Engineer: The target is a PqqD family protein from Roseobacteraceae: MARLLRQNEWLDVRQLEGQIFLIDEEGGRIHHLNETASALWRLLDTPATRKEVVAEFRFLFPEEDPVRLKSAIKGLLRDLVETGILKKSERQPPD

The starting nanobody, numbered sequentially along its chain, is: QVQLQESGGGLVQAGGSLRLSCAASGRTSNIIAMGWFRQAPGKEREFVAAISGRGVLTNYADSVKGRFTISRDNAKNTVYLQMNSLKPEDTAVYYCAAQSEDSTTNDWVYWGQGTQVTVSS

Predicted structure:
């Protein structure tokens, strides 16, 4: 069963020159998202599966090798979940 | 194993509007991006518009920006092309196309049969 990925709602968001900084007040941390991670963060304003995120990035970067892009995005998503920037949830029914 | 069927083509006066539809059937879970291409007589097929799998992202050829709008209804597996302010230069056969999740390239792998759009001056 595919899980939905979503933004961690408890982080405060700051944006500077197209890059996103996420402030975790309870954890005392600041996360700086590079350009790619910032784009991925914005795409998840609506929760999505990893598969859907990869497909949307293929649309954004049609010149990139889709196999390499898929691998890179999967790794980035895994890192963002492990650091608490993104969360996984139960997949919502389709529609 | 995906079939695409276009509808909504026809004859329209310059300045008028048409709405094309493309219904997907078969193994539609493999479809990601969908789009429209067109081919005028004696010319190469050209890109018109595309929409991402989630329907959030769109891309348009410069010649149609501001006049055409692509949208999709994923519950119906259907993509639409709203064509406004039509010009005689828009006269062409319009083809629906889709990309496959299974492909290792960004090629457009599924194609409809085409629908004729004729814009009279």
């Amino acid at each position: 069963m595919a899980r939905l990925l979503r933004q961690n709602e408890w982080l405060d968001v700051r944006q500077l020159e197209g890059q996103i900084f996420l402030i975790d007040e309870e954890g005392g941390r600041i996360h700086h998202l590079n350009e790619t991670a910032s784009a991925l963060w914005r795409l998840l304003d609506t929760p999505a599966t990893r598969k859907e995120v990869v497909a949307e990035f293929r649309f954004l970067f049609p010149e990139e090798d889709p196999v390499r892009l898929k691998s890179a995005i999967k790794g980035l998503l895994r890192d963002l979940v492990e650091t608490g920037i993104l969360k996984k949830s139960e997949r919502q029914p389709p529609d | 194993q995906v079939q695409l069927q276009e509808s909504g083509g026809g004859l329209v006066q310059a300045g008028g509007s048409l709405r094309l539809s493309c219904a997907a059937s078969g193994r539609t879970s493999n479809i990601i991006a969908m789009g429209w291409f067109r081919q005028a007589p004696g010319k190469e097929r050209e890109f018109v518009a595309a929409i991402s799998g989630r329907g959030v992202l769109t891309n348009y050829a410069d010649s149609v920006k501001g006049r055409f709008t692509i949208s999709r209804d994923n519950a119906k597996n259907t993509v639409y092309l709203q064509m406004n302010s039509l010009k005689p230069e828009d006269t062409a056969v319009y083809y629906c196309a889709a990309q496959s999740e299974d492909s290792t390239t960004n090629d457009w792998v599924y194609w409809g049969q085409g629908t004729q759009v004729t814009v009279s001056s």

Analyst: All structures and binding effects here are computed, and would take experiments to confirm.

Engineer: What does Leu57Val do in the nanobody's CDR2?

Analyst: It underperforms the starting design in silico, so that design remains the baseline. Leu57 rests against the target's Phe59 and Leu60, and with valine no reliable complex is predicted. The shorter side chain probably cannot reach that hydrophobic pair as well.

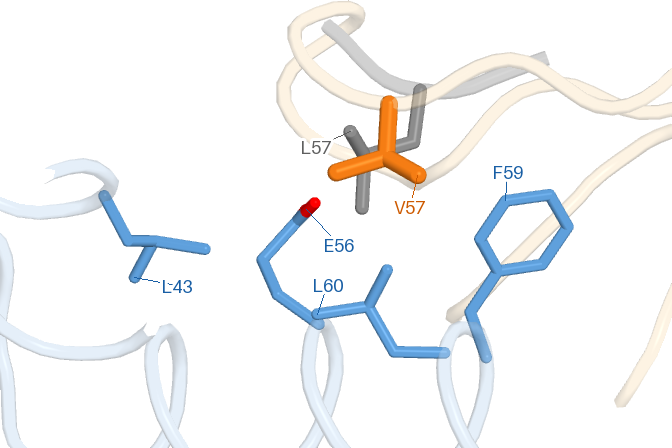
Leu57Val near target Leu43, Glu56, Phe59 and Leu60, with the old side chain gray, the new one orange and target residues blue. Dashes in these pictures mark polar contacts in a single prediction; the text follows the consensus of the predictions, so the two can differ.

Engineer: How about Ser100Arg, in CDR3?

Analyst: This mutant is predicted to bind far more weakly and is dropped. Ser100 only grazes the target's Arg58, and the mutant has no dependable placement. A long, positive side chain might crowd the loop or repel Arg58, though no contacts confirm either.

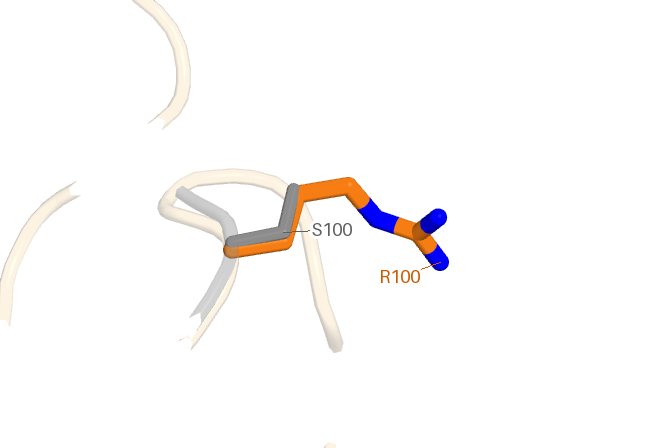
Ser100Arg laid onto the baseline's pose, with no target residue close enough to draw.

Engineer: And Arg54Met, back in CDR2?

Analyst: It outperforms the baseline by a wide margin in silico and takes its place. Arg54 hydrogen-bonds to the backbone of target Leu43 and Thr46 and lies against Ala48, Glu52 and Glu56. Methionine gives up those two bonds but nestles against Leu43, keeping the other contacts and a backbone hydrogen bond to Glu56. I infer that this partly nonpolar site prefers a flexible, uncharged chain, which costs less to strip of water.

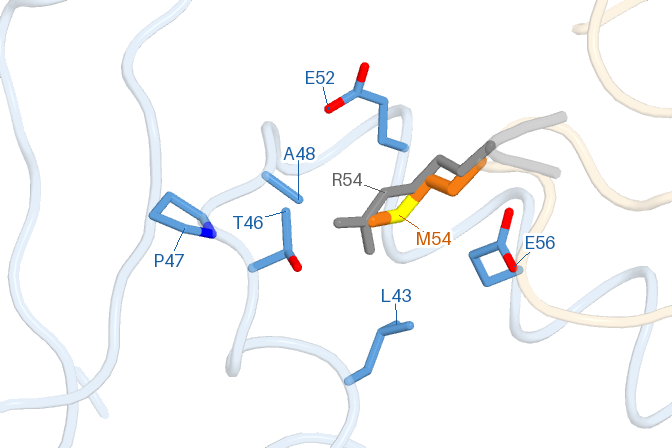
Arg54Met among target Leu43, Thr46, Ala48, Glu52 and Glu56.

Engineer: With Met54 in place, what does Val56Ile do in the same loop?

Analyst: Predicted binding is about the same, so valine stays. It brushes the target's Glu56, while isoleucine brushes both Glu56 and Leu43. Meanwhile the nanobody's Met54 loses its contact with Leu43, so the extra carbon may merely trade one contact for another.

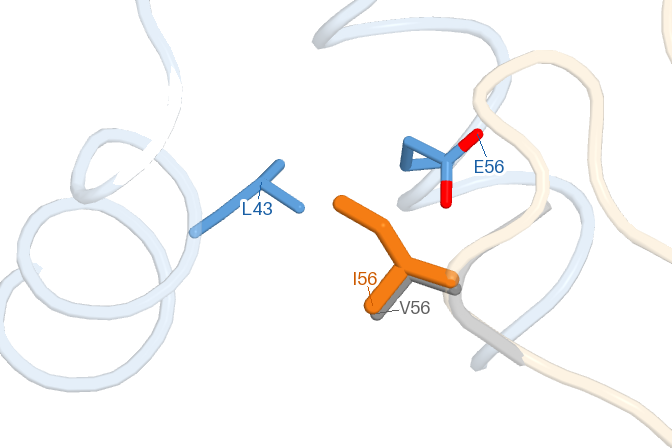
Val56Ile beside target Leu43 and Glu56.

Engineer: What happens with Ser100Ala?

Analyst: The mutant is predicted to bind more tightly and becomes the baseline. Where serine hardly meets the target's Arg58, alanine makes a backbone hydrogen bond to it. A methyl group cannot form that bond itself, so it presumably helps CDR3 settle into a suitable shape. Given the arginine result, small and nonpolar seems to fit here.

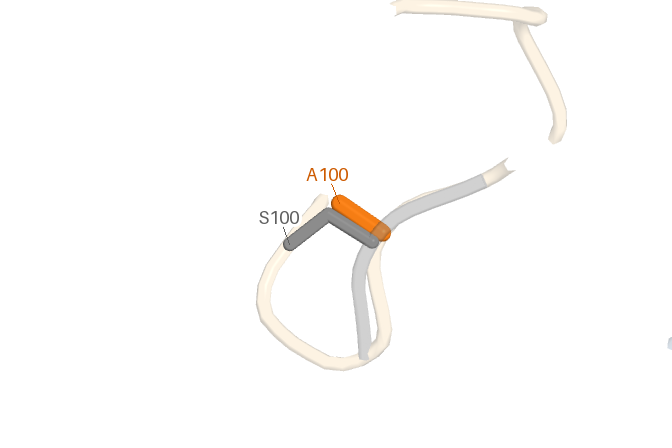
Ser100Ala, with no target residue near enough to be shown.

Engineer: How does Ser52Arg in CDR2 fare?

Analyst: It underperforms badly in silico, and serine is kept. The nanobody's Ser52 hydrogen-bonds to target Glu56 and sits against Phe59, whereas arginine yields no credible complex. It could pair with a glutamate in principle, but there is probably no room for it against this helix.

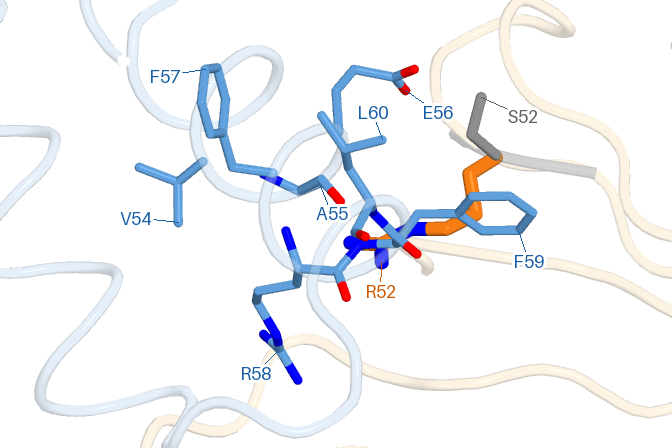
Ser52Arg overlaid on the baseline's pose, near target Ala55, Glu56, Arg58 and Phe59.

Engineer: What about Asn106Gln in CDR3?

Analyst: It comes out level in silico, leaving the baseline unchanged. Asn106 hydrogen-bonds to the target's Arg58 and the backbone of Pro62, and touches Pro66. Glutamine still bonds to Arg58, reaches the backbones of Arg58, Phe61 and Glu64, and leans on Arg58 and both prolines. The nanobody's Ile32 also gains contact with Arg58. Those additions bring no predicted benefit, perhaps because they largely replace bonds to water.

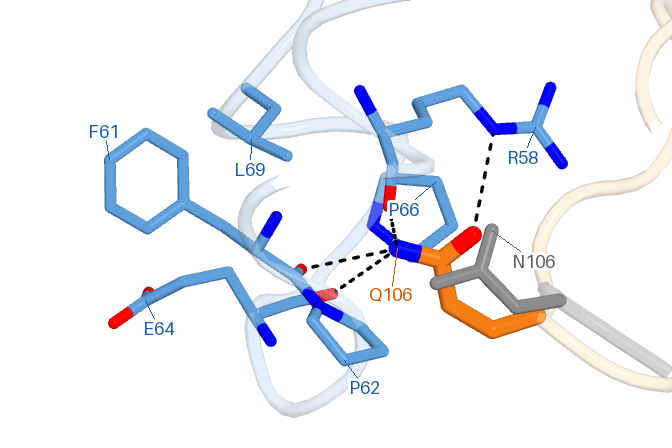
Asn106Gln with target Arg58, Phe61, Pro62, Glu64 and Pro66.

Engineer: What does Gly53Val change in CDR2?

Analyst: Predicted binding weakens, so it is not carried forward. Valine keeps glycine's backbone hydrogen bond to target Glu56 but adds no contact of its own. Elsewhere, the nanobody's Ile32 touches target Arg58 and its Ser103 makes a backbone bond to that residue. Those gains don't explain the decline; branching so close to the backbone may strain the loop.

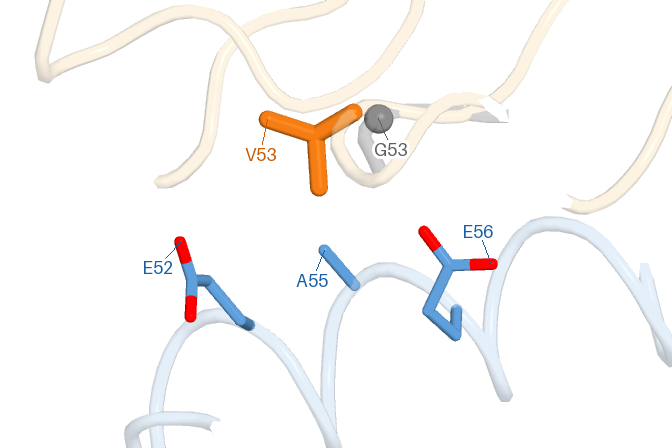
Gly53Val facing target Glu52, Ala55 and Glu56.

Engineer: And Ser52Leu?

Analyst: Much weaker binding is predicted, and the baseline holds. No trustworthy arrangement emerges for the mutant. Leucine might seem a good partner for the target's Phe59, but it is bulkier than serine and lacks the hydroxyl that bonds to Glu56.

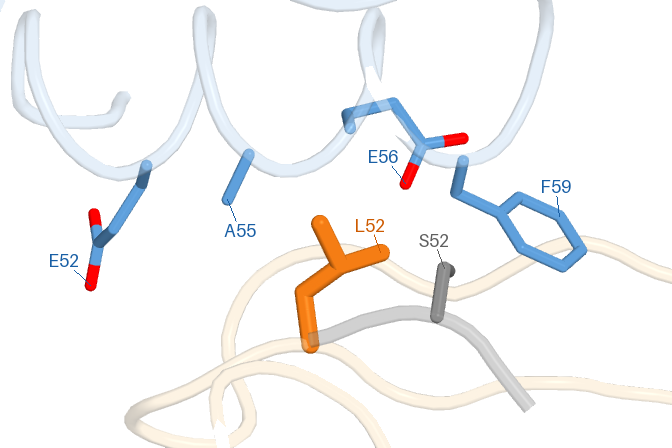
Ser52Leu near target Glu52, Ala55, Glu56 and Phe59.

Engineer: What about Gly53Leu?

Analyst: This one outperforms the baseline in silico and replaces it. Leucine retains the backbone bond to target Glu56 and adds side-chain contact with Glu52 and Ala55, which glycine cannot offer. In CDR1, the nanobody's Ser29 also gains a backbone hydrogen bond to target Lys51. Leucine branches one carbon farther out than valine, which likely lets it cover the helix without crowding its own loop.

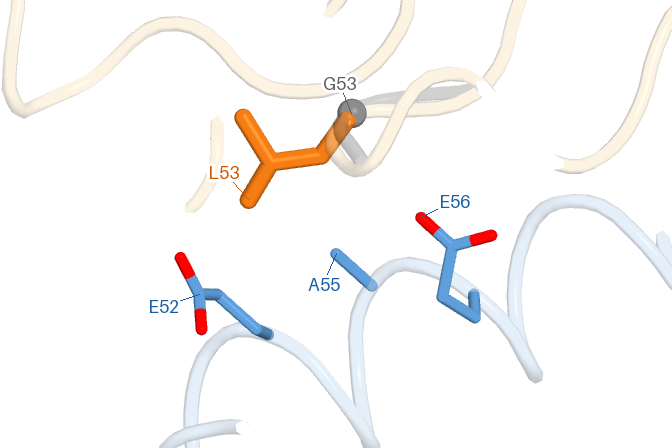
Gly53Leu alongside target Glu52, Ala55 and Glu56.

Engineer: Building on Leu53, how does Ala50Ile do in CDR2?

Analyst: It is predicted to bind far more weakly, so alanine remains. Ala50's methyl group meets the target's Phe59, and with isoleucine the complex cannot be modelled reliably. The ring probably already fills the space a larger side chain would need.

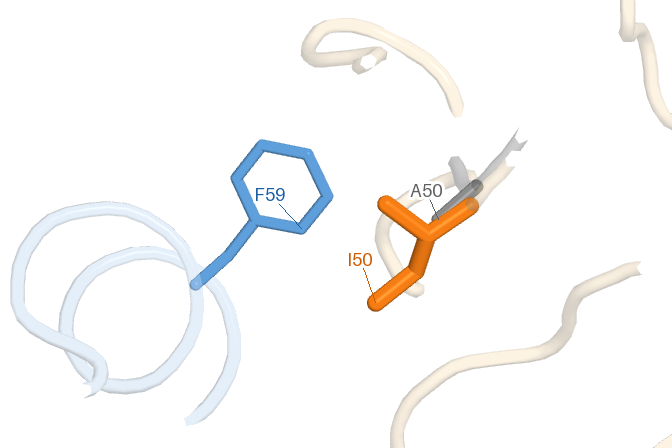
Ala50Ile next to target Phe59.

Engineer: What does Ser29Tyr do in CDR1?

Analyst: It makes no real difference in silico and is not adopted. Both residues make a backbone hydrogen bond to the target's Lys51, and the tyrosine ring finds no additional partner. That suggests the main chain does the work here.

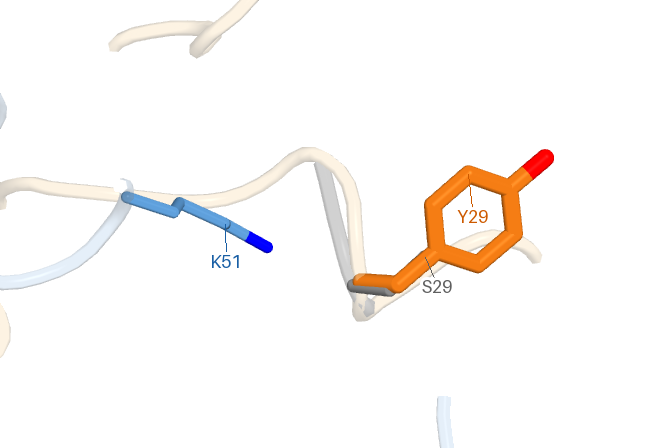
Ser29Tyr by target Lys51.

Engineer: And Asn59Val, in the nanobody's CDR2?

Analyst: Predicted affinity is essentially unchanged, and asparagine stays. Either side chain lies against the target's Phe59. The position seems to need only modest contact with the ring, which a polar or a nonpolar residue can supply.

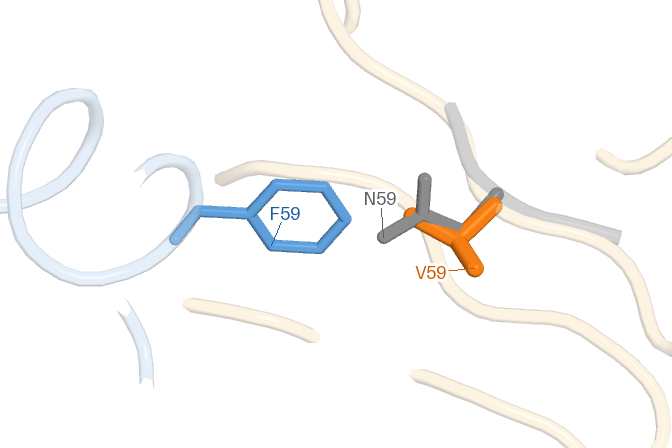
Nanobody Asn59Val beside target Phe59.

Engineer: How does Met54Tyr compare?

Analyst: It underperforms heavily in silico, so methionine is retained. In this baseline, Met54 fits among the target's Leu43, Thr46, Ala48, Glu52 and Glu56, while tyrosine gives no convincing binding mode. A broad, rigid ring probably cannot follow a contour that a slender chain can.

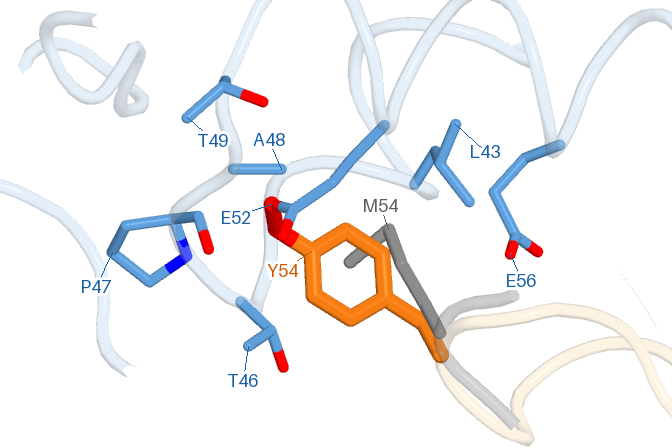
Met54Tyr amid target Leu43, Thr46, Ala48, Glu52 and Glu56.

Engineer: What about Met54Arg, now that Leu53 and Ala100 are present?

Analyst: Binding is predicted to be far weaker, and Met54 stays. Arginine restores its bonds to the backbone of target Leu43 and Thr46 and forms a salt bridge with Glu56, which the nanobody's Leu57 now touches too. However, methionine's nonpolar contacts with Leu43 and Thr46 go, the nanobody's Leu53 loses its backbone bond to Glu56, and its Glu101 loses a salt bridge with target Lys70. The new polar bonds apparently do not repay those losses and the cost of burying a charge.

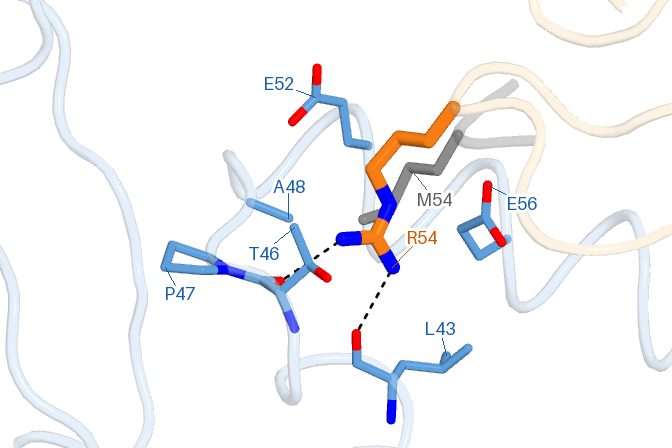
Met54Arg with target Leu43, Thr46, Ala48, Glu52 and Glu56.

Engineer: How does Ser52Asp turn out?

Analyst: It falls far below the baseline in silico and is discarded. Serine's hydrogen bond to target Glu56 and contact with Phe59 give way to an unresolved complex. Aspartate is fairly small, but it would put a negative charge beside that glutamate. All three replacements suggest that this spot needs a compact, neutral hydrogen-bond donor.

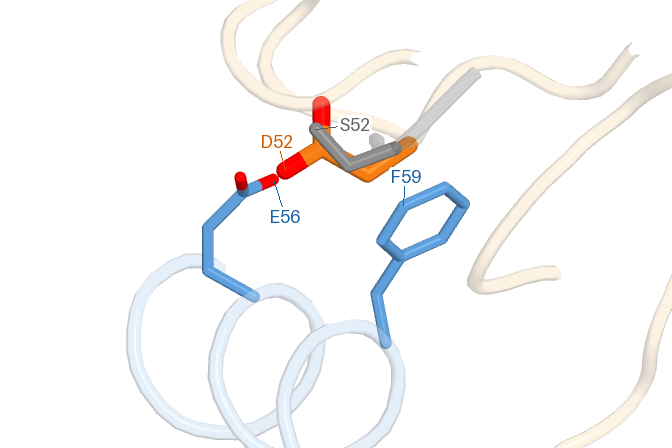
Ser52Asp superimposed on the baseline's pose, near target Glu56 and Phe59.

Engineer: What does Leu53Ile do?

Analyst: The mutant is predicted to bind much more weakly, so leucine stays. Isoleucine keeps the backbone bond to target Glu56 but loses contact with Glu52 and Ala55, even as the nanobody's Ser103 gains a backbone bond to target Arg58. Like valine, it branches at the first side-chain carbon, so shape appears to matter more than hydrophobicity alone.

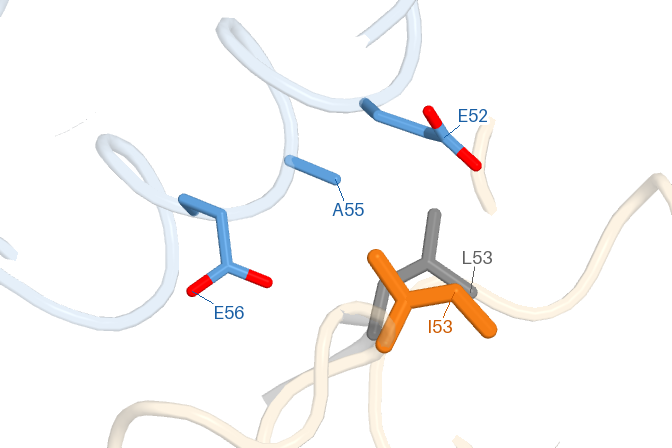
Leu53Ile opposite target Glu52, Ala55 and Glu56.

Engineer: And Ala50Trp?

Analyst: It underperforms sharply in silico, and the baseline stands. Alanine sits against the target's Phe59, but tryptophan leaves no well-defined complex. Aromatic rings can stack, yet this result and isoleucine's both point to a lack of room.

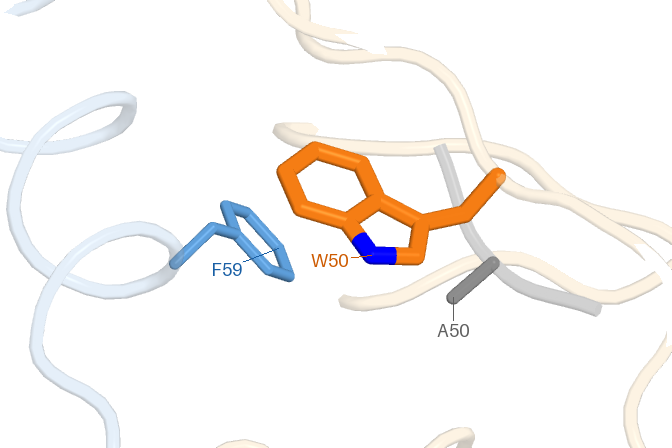
Ala50Trp beside target Phe59.

Engineer: Which design is best overall?

Analyst: The one carrying Gly53Leu, Arg54Met and Ser100Ala. It is predicted to bind far more tightly than the start, with a confidently modelled interface: QVQLQESGGGLVQAGGSLRLSCAASGRTSNIIAMGWFRQAPGKEREFVAAISLMGVLTNYADSVKGRFTISRDNAKNTVYLQMNSLKPEDTAVYYCAAQAEDSTTNDWVYWGQGTQVTVSS

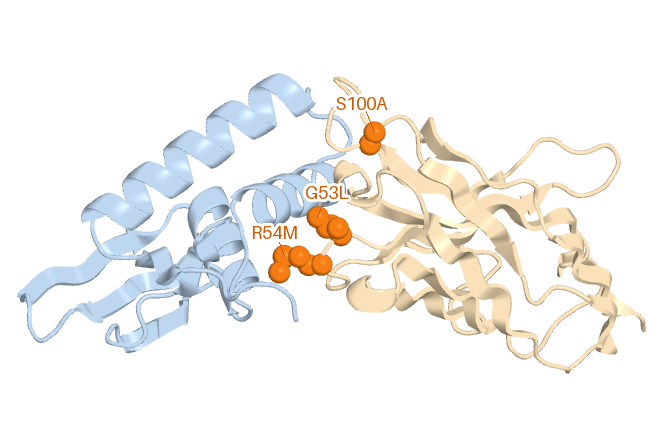
The final complex, with the target pale blue, the nanobody pale orange and the side chains that differ from the start as orange spheres.

Engineer: So what does this target want from a binder?

Analyst: The predictions favor a close fit along the target's helix from Lys51 to Leu60. Its Phe59 is surrounded by the nanobody's Ala33, Ala50, Ser52, Leu57 and Asn59, and its Glu56 takes hydrogen bonds from Ser52 and the backbones of Leu53 and Met54. CDR3 adds polar links, with Glu101, Thr105 and Asn106 bonding to target Arg58 and Glu101 pairing with Lys70.

On the nanobody, they favor small residues at 50 and 100, serine's hydroxyl at 52, leucine's reach at 53 and 57, and a flexible, nonpolar chain at 54. Positions 29, 56, 59 and 106 tolerate the one substitution tried at each, without gain. They disfavor bulk at 50 and 52, negative charge at 52, branching next to the backbone at 53 and 57, tyrosine at 54, and arginine at 54 or 100.